Engineer: What is the target, and what are we starting from?

Analyst: It is an anti-anti-sigma factor from Lentisphaerota, and the sequence here may be one domain of it. Proteins of this family help switch on bacterial genes by binding the anti-sigma factors that hold sigma factors back.

Target sequence: MLLNISITSTGNEIRVKVAEQINFSNAAAFDQELLSVYGDTSKNIILDFTELDYISSAGLRSLIMCSKELAVNNKKLRCVLKKSSKIKNIFYLAGLYSVLNIEEI

Engineer: The binder is an antibody Fv, a heavy-chain and a light-chain variable domain, with residues numbered straight along each chain.

Starting sequences: VH: EVQLVESGGDLVKPGGSLKLSCAASRFKVSGRVMSWVRQTPDKRLEWVATIYFDPSDKYYPDSVKGRFTISRDNAKNTLYLQMSSLRSEDTAMYYCARRVAKAFAYWGQGTSVTVSS VL: DVVMTQTPLSLPVSLGDQASISCRSSQSLVASNGHTWLHWYLQKPGQSPKVLMYKATNRASGVSDRFSGSGSGTDFTLKISRVEAEDLGVYFCSQSLGNSITFGAGTKLELK

Predicted complex (target, then binder):
């Protein structure tokens, strides 16, 4: 299952939108996509997970690595979820609410 | 699984023009940092162009600035290098590369450009 | 303009040897955010270059733990703990501190 990801740049922001799933078959691709953004820019990064239905443990590790990199400069990774999102429990159990800047809409 | 395939290399005369292509598969070039890197006959590597997340954000070394233009066509998922005012020192194998963490993480197989009378 | 100097230019080895390759930059590669923007590439015979190490000490995906990178500032070392046949080729260091990228001249790791 190919990763459903788009990256757009507007002003001082880069928006990374992922739809469908980050699962076993595409988690490595997600890791490379995310690293290509946070490794190469000083712009603000927004993860748009409003259409994401599932994220694997490998996908969560990629988010944690990105969060650690941003924390070097006292920043939190911004992430947008729906209030009804299925992945909220996954994020809560993984402790991501304490390390990400999560906005629920 | 990321794959980059360059094409369009040729023998051209000094002062000529050439447009190189790099077809990408298993990722979209839109919004990605992409580069061209060349390897000269003495096997040295030289970076020649980068296009950033914003396609208007482009950089070149002084050796090619004003003569080379990097661009991408998102519909065709293809990166380009438009070369003009070619010189003998532009003779090289030209590689398309995708940057990750500011390193050239993925390279194509290259396309050969020879500039000779 | 950041000049990258590699030593040695040729490194003859026997299989199983430890190998060490040096790279020096004309200015510090430590950015204001604390990252060290030095990378290593390996070009095997007849192939395009491939990333080996990034940010001085991080192995790229799929790279054996026989490879290690060290150094900070202007002096960097790539070590191979036990050379294997698939390690032969030309090693390049590069810097990406700003928007301009430069490479060392390469170190050829070859038998004998």

Engineer: Where does it sit on the target?

Analyst: On a mixed surface. Helices supply Gln32, Glu33, Leu35, Ser36, Glu69 and Val72, strands supply Ile7 and Ile14, and a loop supplies Asp40. So there are greasy patches with acidic residues among them. No binder discussed here has been made or tested; structures and effects on binding alike are computed.

Engineer: Start with light-chain H35N. His35, in CDR-L1, hydrogen-bonds to the target's Glu69 and packs against it. Does the variant retain, exceed or fall short of the starting design's binding?

Analyst: It is predicted to exceed it, so Asn35 joins the working design. Asn35 keeps the hydrogen bond to Glu69 but loses the packing. The contacts alone don't explain the gain; they show only that a smaller polar side chain can hold the same partner.

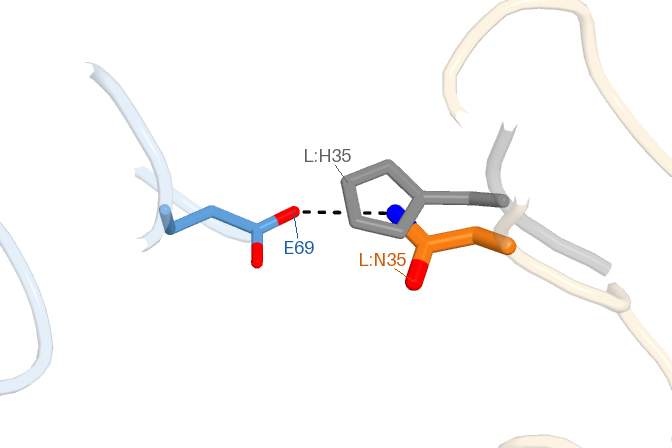
Close-up of light-chain H35N beside target Glu69, with the old side chain in gray, the new one in orange and the target in blue. Each close-up shows one of several predicted models, with close polar atoms joined by dashes; a bond that most other predictions lack is treated as absent in the text.

Engineer: Next, heavy-chain F53N. Phe53, in CDR-H2, packs against the target's Ile14, Val37, Asp40 and Thr41. Were the binder to carry this replacement, how would it fare?

Analyst: Likely far worse than the working design, which keeps Phe53. With Asn53 the model no longer settles on a trustworthy placement, so its contacts can't be read. A plausible reason is that a small polar side chain can't replace a large aromatic one against Ile14 and Val37.

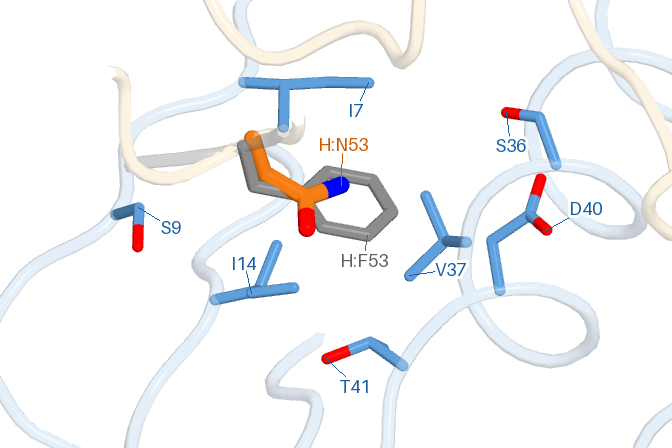
Close-up of heavy-chain F53N with target residues Ile7, Ser9, Ile14, Ser36, Val37, Asp40 and Thr41.

Engineer: Then heavy-chain V100I. Val100, in CDR-H3, packs on the target's Leu35 and Ser36. What is the effect on binding?

Analyst: Positive, by prediction, and Ile100 is carried forward. It still packs on Leu35 and Ser36 and now reaches Gln32 too. The likely reason is size: one more carbon gives more greasy surface to bury.

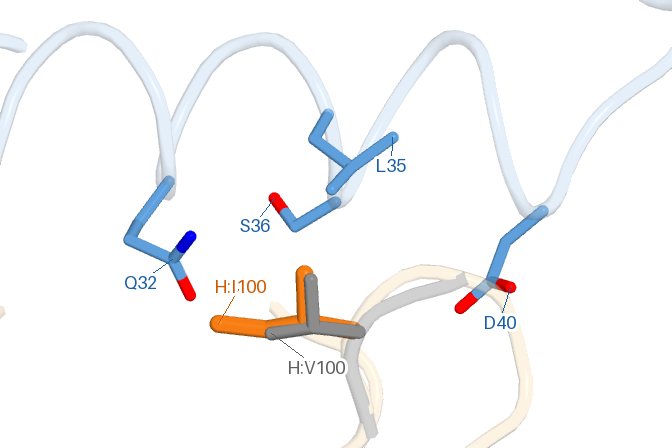
Close-up of heavy-chain V100I with target residues Gln32, Leu35, Ser36 and Asp40.

Engineer: Heavy-chain G31Q is in CDR-H1, where Gly31 only grazes the target's Ile7. Does the variant keep up with the working design, beat it or fall short?

Analyst: It is predicted to fall far short, so Gly31 stays. The modelled complex becomes unreliable, leaving no contacts to interpret. Gln is much bulkier than Gly, and there may be no room for it here.

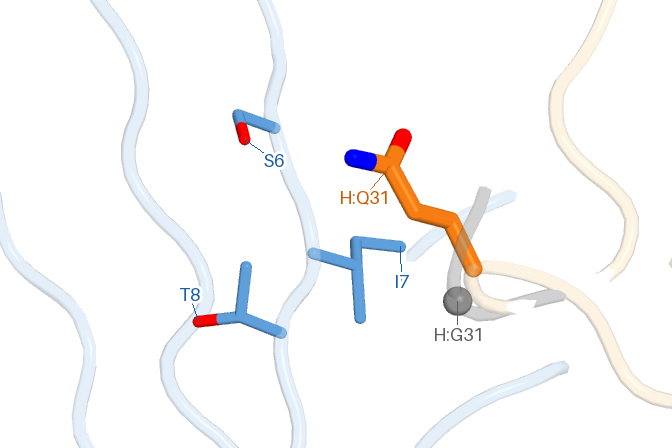
Close-up of heavy-chain G31Q with target residues Ser6, Ile7 and Thr8.

Engineer: Consider heavy-chain R98Y. Arg98, in CDR-H3, forms a salt bridge with the target's Glu33 and a hydrogen bond to Ser36. How would the binder fare with Tyr there?

Analyst: Likely much worse than the working design, and Arg98 is retained. The model again gives no dependable placement. Tyr has no positive charge to offer Glu33, which probably matters.

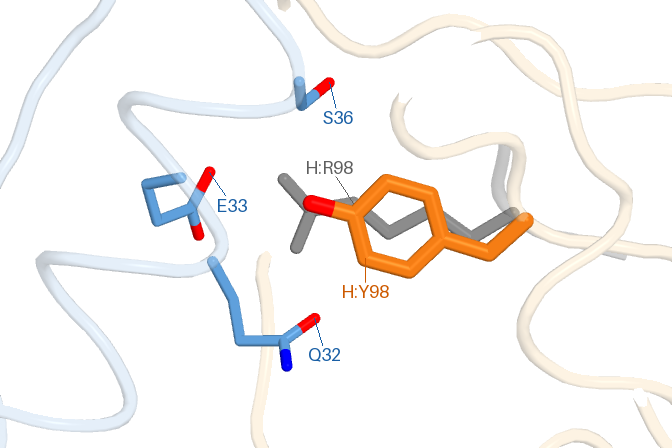
Close-up of heavy-chain R98Y with target residues Gln32, Glu33 and Ser36.

Engineer: On the light chain, N33P changes a CDR-L1 residue that makes only slight contact with the target's Val72 and Asn73. The effect?

Analyst: Neutral, as predicted; the working design is unchanged. Pro33 still touches Val72 lightly and no longer meets Asn73. A residue with so little contact probably has little to lose.

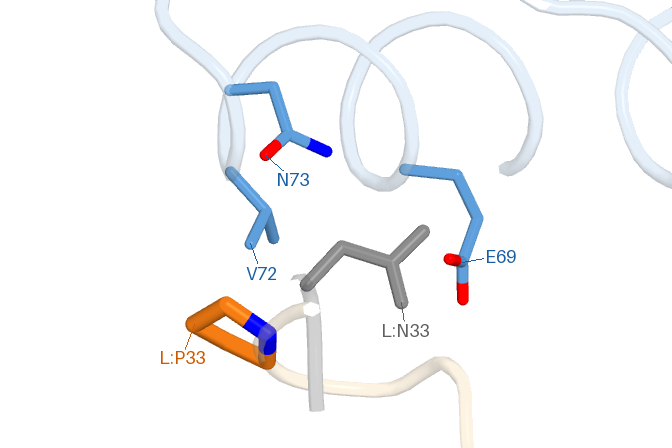
Close-up of light-chain N33P with target residues Glu69, Val72 and Asn73.

Engineer: Heavy-chain A105F is in CDR-H3, and Ala105 has no lasting contact with the target. Does the variant match, exceed or trail the working design?

Analyst: The prediction is that it exceeds it, and Phe105 is carried forward. Phe105 itself only brushes the target's Gln32, but the neighboring heavy-chain Tyr106 now hydrogen-bonds to Gln32 and packs on it. The benefit may therefore be largely indirect, through Tyr106.

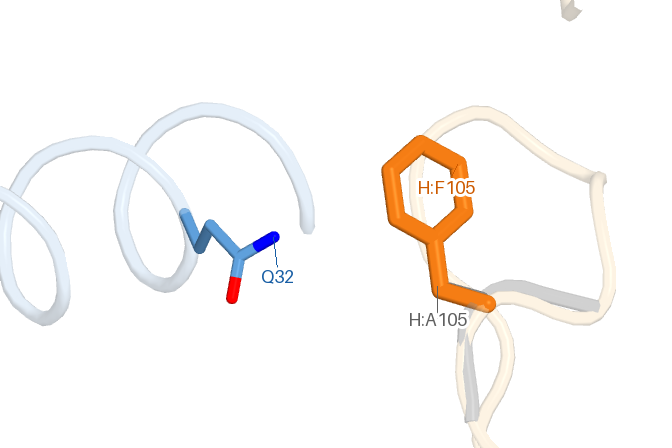
Close-up of heavy-chain A105F with target Gln32.

Engineer: Now heavy-chain R99G. Arg99, also in CDR-H3, forms a salt bridge with the target's Asp40. If the binder carried Gly instead, how would it compare?

Analyst: Likely worse than the working design, so Arg99 stays. Gly99 makes only faint contact with Ser36 and Asp40, and heavy-chain Arg98 loses its hydrogen bond to Ser36. Losing a positive charge opposite Asp40 is a likely part of the cost.

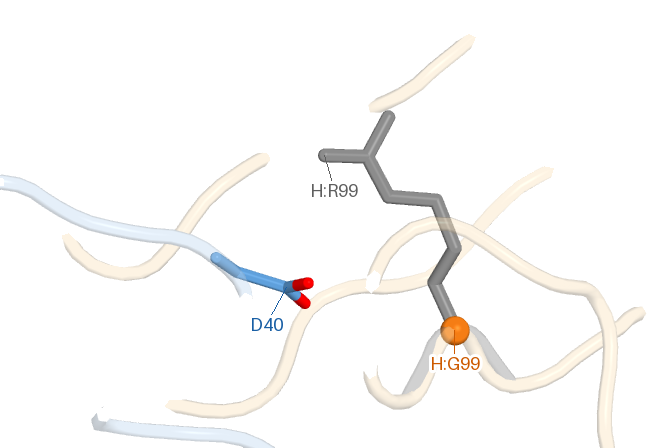
Close-up of heavy-chain R99G with target Asp40.

Engineer: And R99A at the same position, again giving up the salt bridge with Asp40? In a word?

Analyst: Negative, and strongly so in the prediction; Arg99 remains. Ala99 has no stable contact with the target, and heavy-chain Lys102 stops packing on Asp40. The missing charge probably hurts here as well, though it doesn't explain why Ala fares worse than Gly.

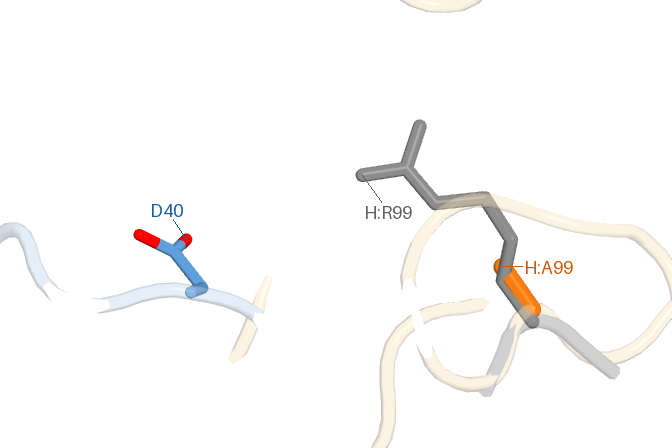
Close-up of heavy-chain R99A with target Asp40.

Engineer: Heavy-chain Y52R is in CDR-H2. Tyr52 has no stable contact with the target. Does Arg there retain, exceed or fall short of the working design's binding?

Analyst: It is expected to exceed it, and Arg52 joins the working design. Arg52 forms a salt bridge with the target's Asp40 and hydrogen-bonds to that residue's backbone. The hydrogen bond from Lys102's own backbone to Asp40 is lost. The new pairing of opposite charges likely outweighs that.

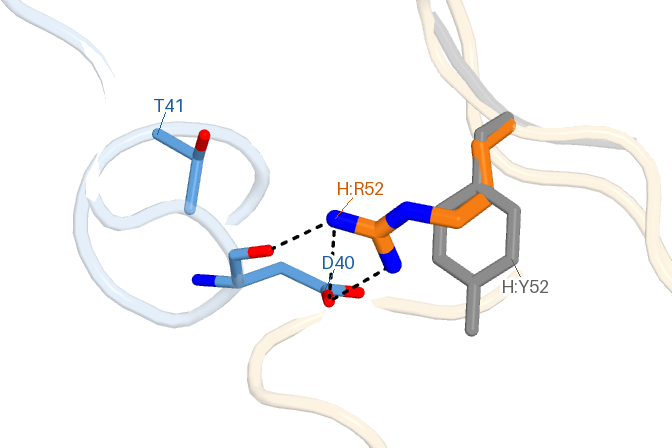
Close-up of heavy-chain Y52R with target residues Asp40 and Thr41.

Engineer: Back to heavy-chain Gly31, still just grazing Ile7, this time with G31R. How would that binder fare?

Analyst: Likely far worse than the working design, which keeps Gly31. Yet Arg31 packs on the target's Ile7 and Thr8, heavy-chain Val33 packs on Asp40, and heavy-chain Asp54 reaches Ser9 and Lys43. The one listed loss is Ala101's packing on Leu35. The contact list doesn't account for so large a drop, though bulk at this position is again a possible culprit.

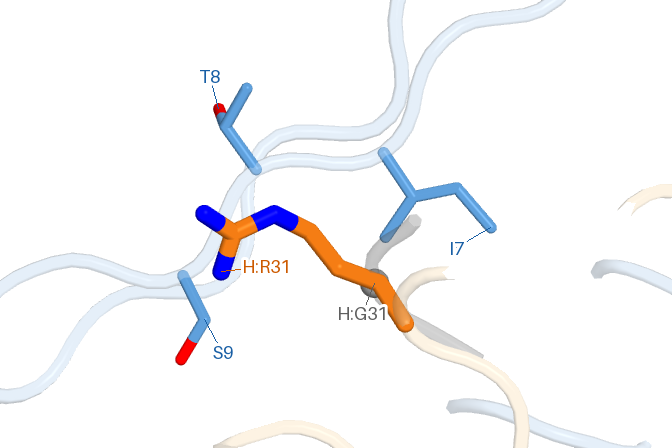
Close-up of heavy-chain G31R with target residues Ile7, Thr8 and Ser9.

Engineer: Next door in CDR-H1 is heavy-chain R32S. Arg32 packs on the target's Ile7 and forms a salt bridge with Glu33. What does the replacement do?

Analyst: The predicted effect is negative, and large; Arg32 stays. Ser32 holds no lasting contact. Val33, Phe53 and Asp54 of the heavy chain pick up contacts with Asp40, Ile7 and Lys43, while Phe53 lets go of Thr41. Those gains don't seem to make up for the lost charge and reach of Arg32.

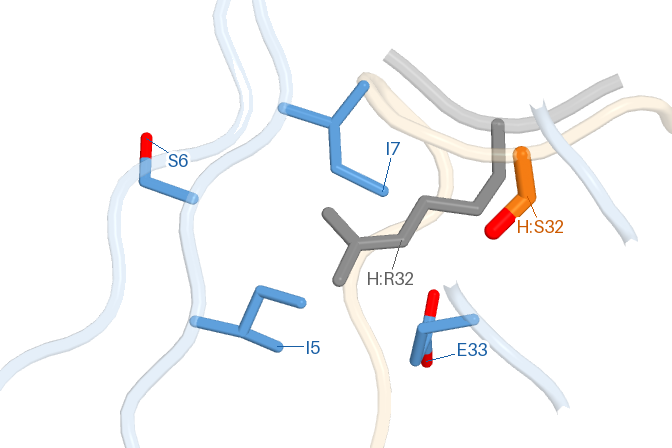
Close-up of heavy-chain R32S with target residues Ile5, Ser6, Ile7 and Glu33.

Engineer: Heavy-chain R99S again removes Arg99's salt bridge with Asp40, now with Arg52 in place. Does it hold level, gain or lose?

Analyst: It is predicted to hold about level, so the working design stands as it was. Ser99 has no stable contact, and Arg52 loses its hydrogen bond to Asp40's backbone. In exchange, heavy-chain Ala101 and light-chain Lys55 pack on the target's Gly39, and Lys55 also hydrogen-bonds to its backbone. Perhaps Arg52 makes Arg99's charge less critical, but Gly and Ala were tried before Arg52 arrived, so the comparison isn't clean.

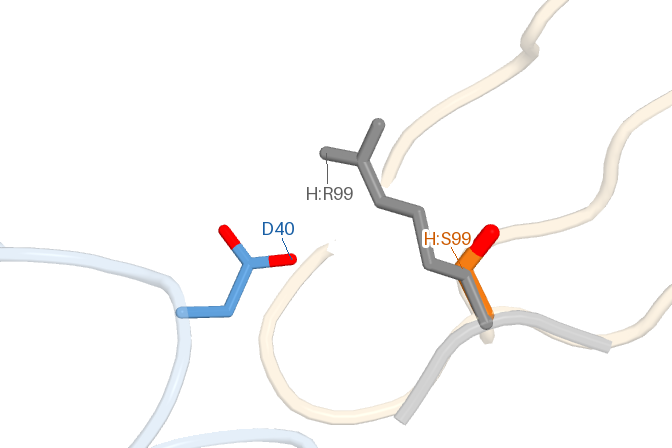
Close-up of heavy-chain R99S with target Asp40.

Engineer: Heavy-chain R32L keeps some length at Arg32's position but drops the charge that pairs with Glu33. How would it fare?

Analyst: Likely far worse than the working design, so Arg32 is kept. Leu32 just touches Glu33. Elsewhere on the heavy chain, Arg52 loses its salt bridge with Asp40, Ile100 its packing on Leu35, and Tyr106 its hydrogen bond to Gln32; Val33 and Asp54 gain contacts with Asp40 and Lys43. With Ser failing too, the charge facing Glu33 looks important.

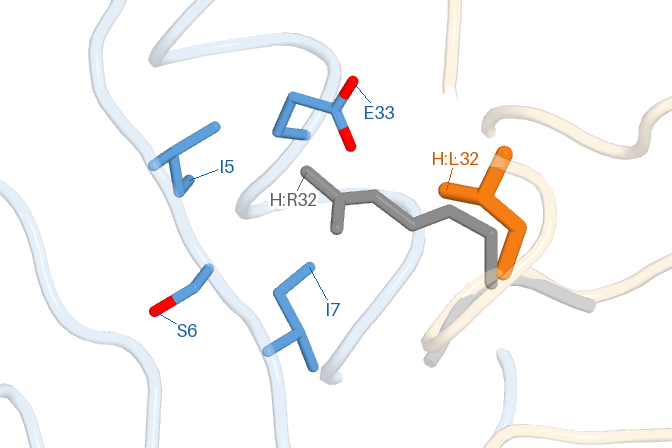
Close-up of heavy-chain R32L with target residues Ile5, Ser6, Ile7 and Glu33.

Engineer: Heavy-chain R98I puts a greasy side chain where Arg98 bonds with Glu33 and Ser36. The effect?

Analyst: Negative, by a wide predicted margin; Arg98 stays. As with Tyr, the modelled placement can't be trusted. Neither replacement carries a positive charge, which fits a need for one near Glu33.

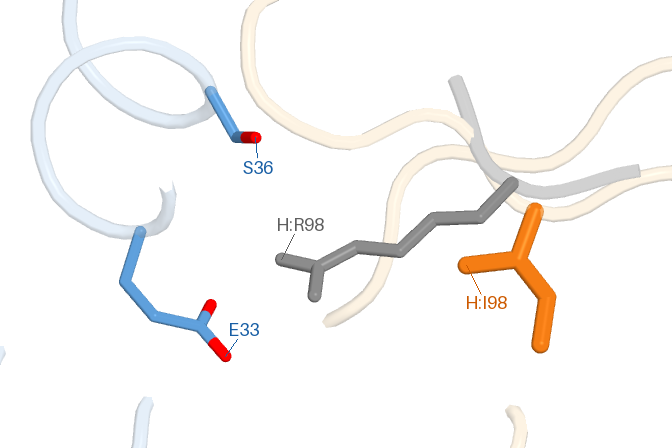
Close-up of heavy-chain R98I with target residues Glu33 and Ser36.

Engineer: Heavy-chain K102R swaps one positive residue for another in CDR-H3, where Lys102 packs on the target's Asp40. Does it retain, exceed or fall short?

Analyst: It is predicted to retain the working design's binding, with no clear gain, so Lys102 stays. Arg102 packs on Asp40 just as Lys102 does. Similar charge and similar contact plausibly give a similar result.

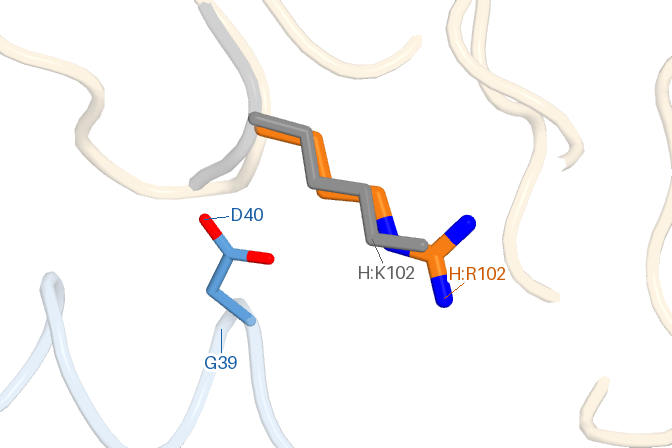
Close-up of heavy-chain K102R with target residues Gly39 and Asp40.

Engineer: Which design comes out best overall?

Analyst: The one carrying light-chain H35N and heavy-chain V100I, A105F and Y52R. It is predicted to bind far better than the starting design, with a confidently modelled interface.

Best design: VH: EVQLVESGGDLVKPGGSLKLSCAASRFKVSGRVMSWVRQTPDKRLEWVATIRFDPSDKYYPDSVKGRFTISRDNAKNTLYLQMSSLRSEDTAMYYCARRIAKAFFYWGQGTSVTVSS VL: DVVMTQTPLSLPVSLGDQASISCRSSQSLVASNGNTWLHWYLQKPGQSPKVLMYKATNRASGVSDRFSGSGSGTDFTLKISRVEAEDLGVYFCSQSLGNSITFGAGTKLELK

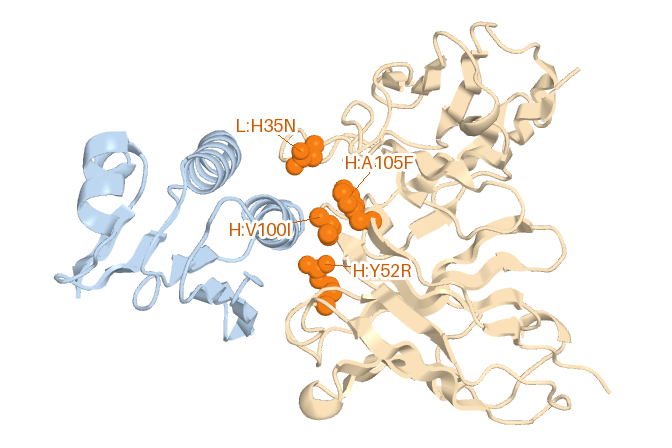
The whole final complex, with the target in pale blue, the binder in pale orange and the side chains that differ from the start as orange spheres.

Engineer: So what does this target want from a binder?

Analyst: The predictions favor a heavy chain that does most of the work, with positive charge facing the acidic residues. Arg32 and Arg98 both pair with Glu33, and every uncharged replacement tried at either is predicted to be far worse. Around Asp40, Arg52 helps, and position 102 accepts Lys or Arg. Arg99 is less certain: Gly and Ala cost binding before Arg52 was present, while Ser held level after.

The greasy patches call for matching side chains: a large aromatic at 53 against Ile14 and Val37, and Ile rather than Val at 100 against Leu35. Phe105 is favored too, perhaps by helping Tyr106 meet Gln32. On the light chain, Asn35 is favored over His, but its contact with Glu69 is absent from the final model, so the reason stays open.

What to avoid is a small polar residue at 53, loss of charge at 32 or 98, and Gln or Arg in place of Gly31. That Arg31 gains contacts and still fares far worse is a useful caution: more contacts don't always mean better predicted binding.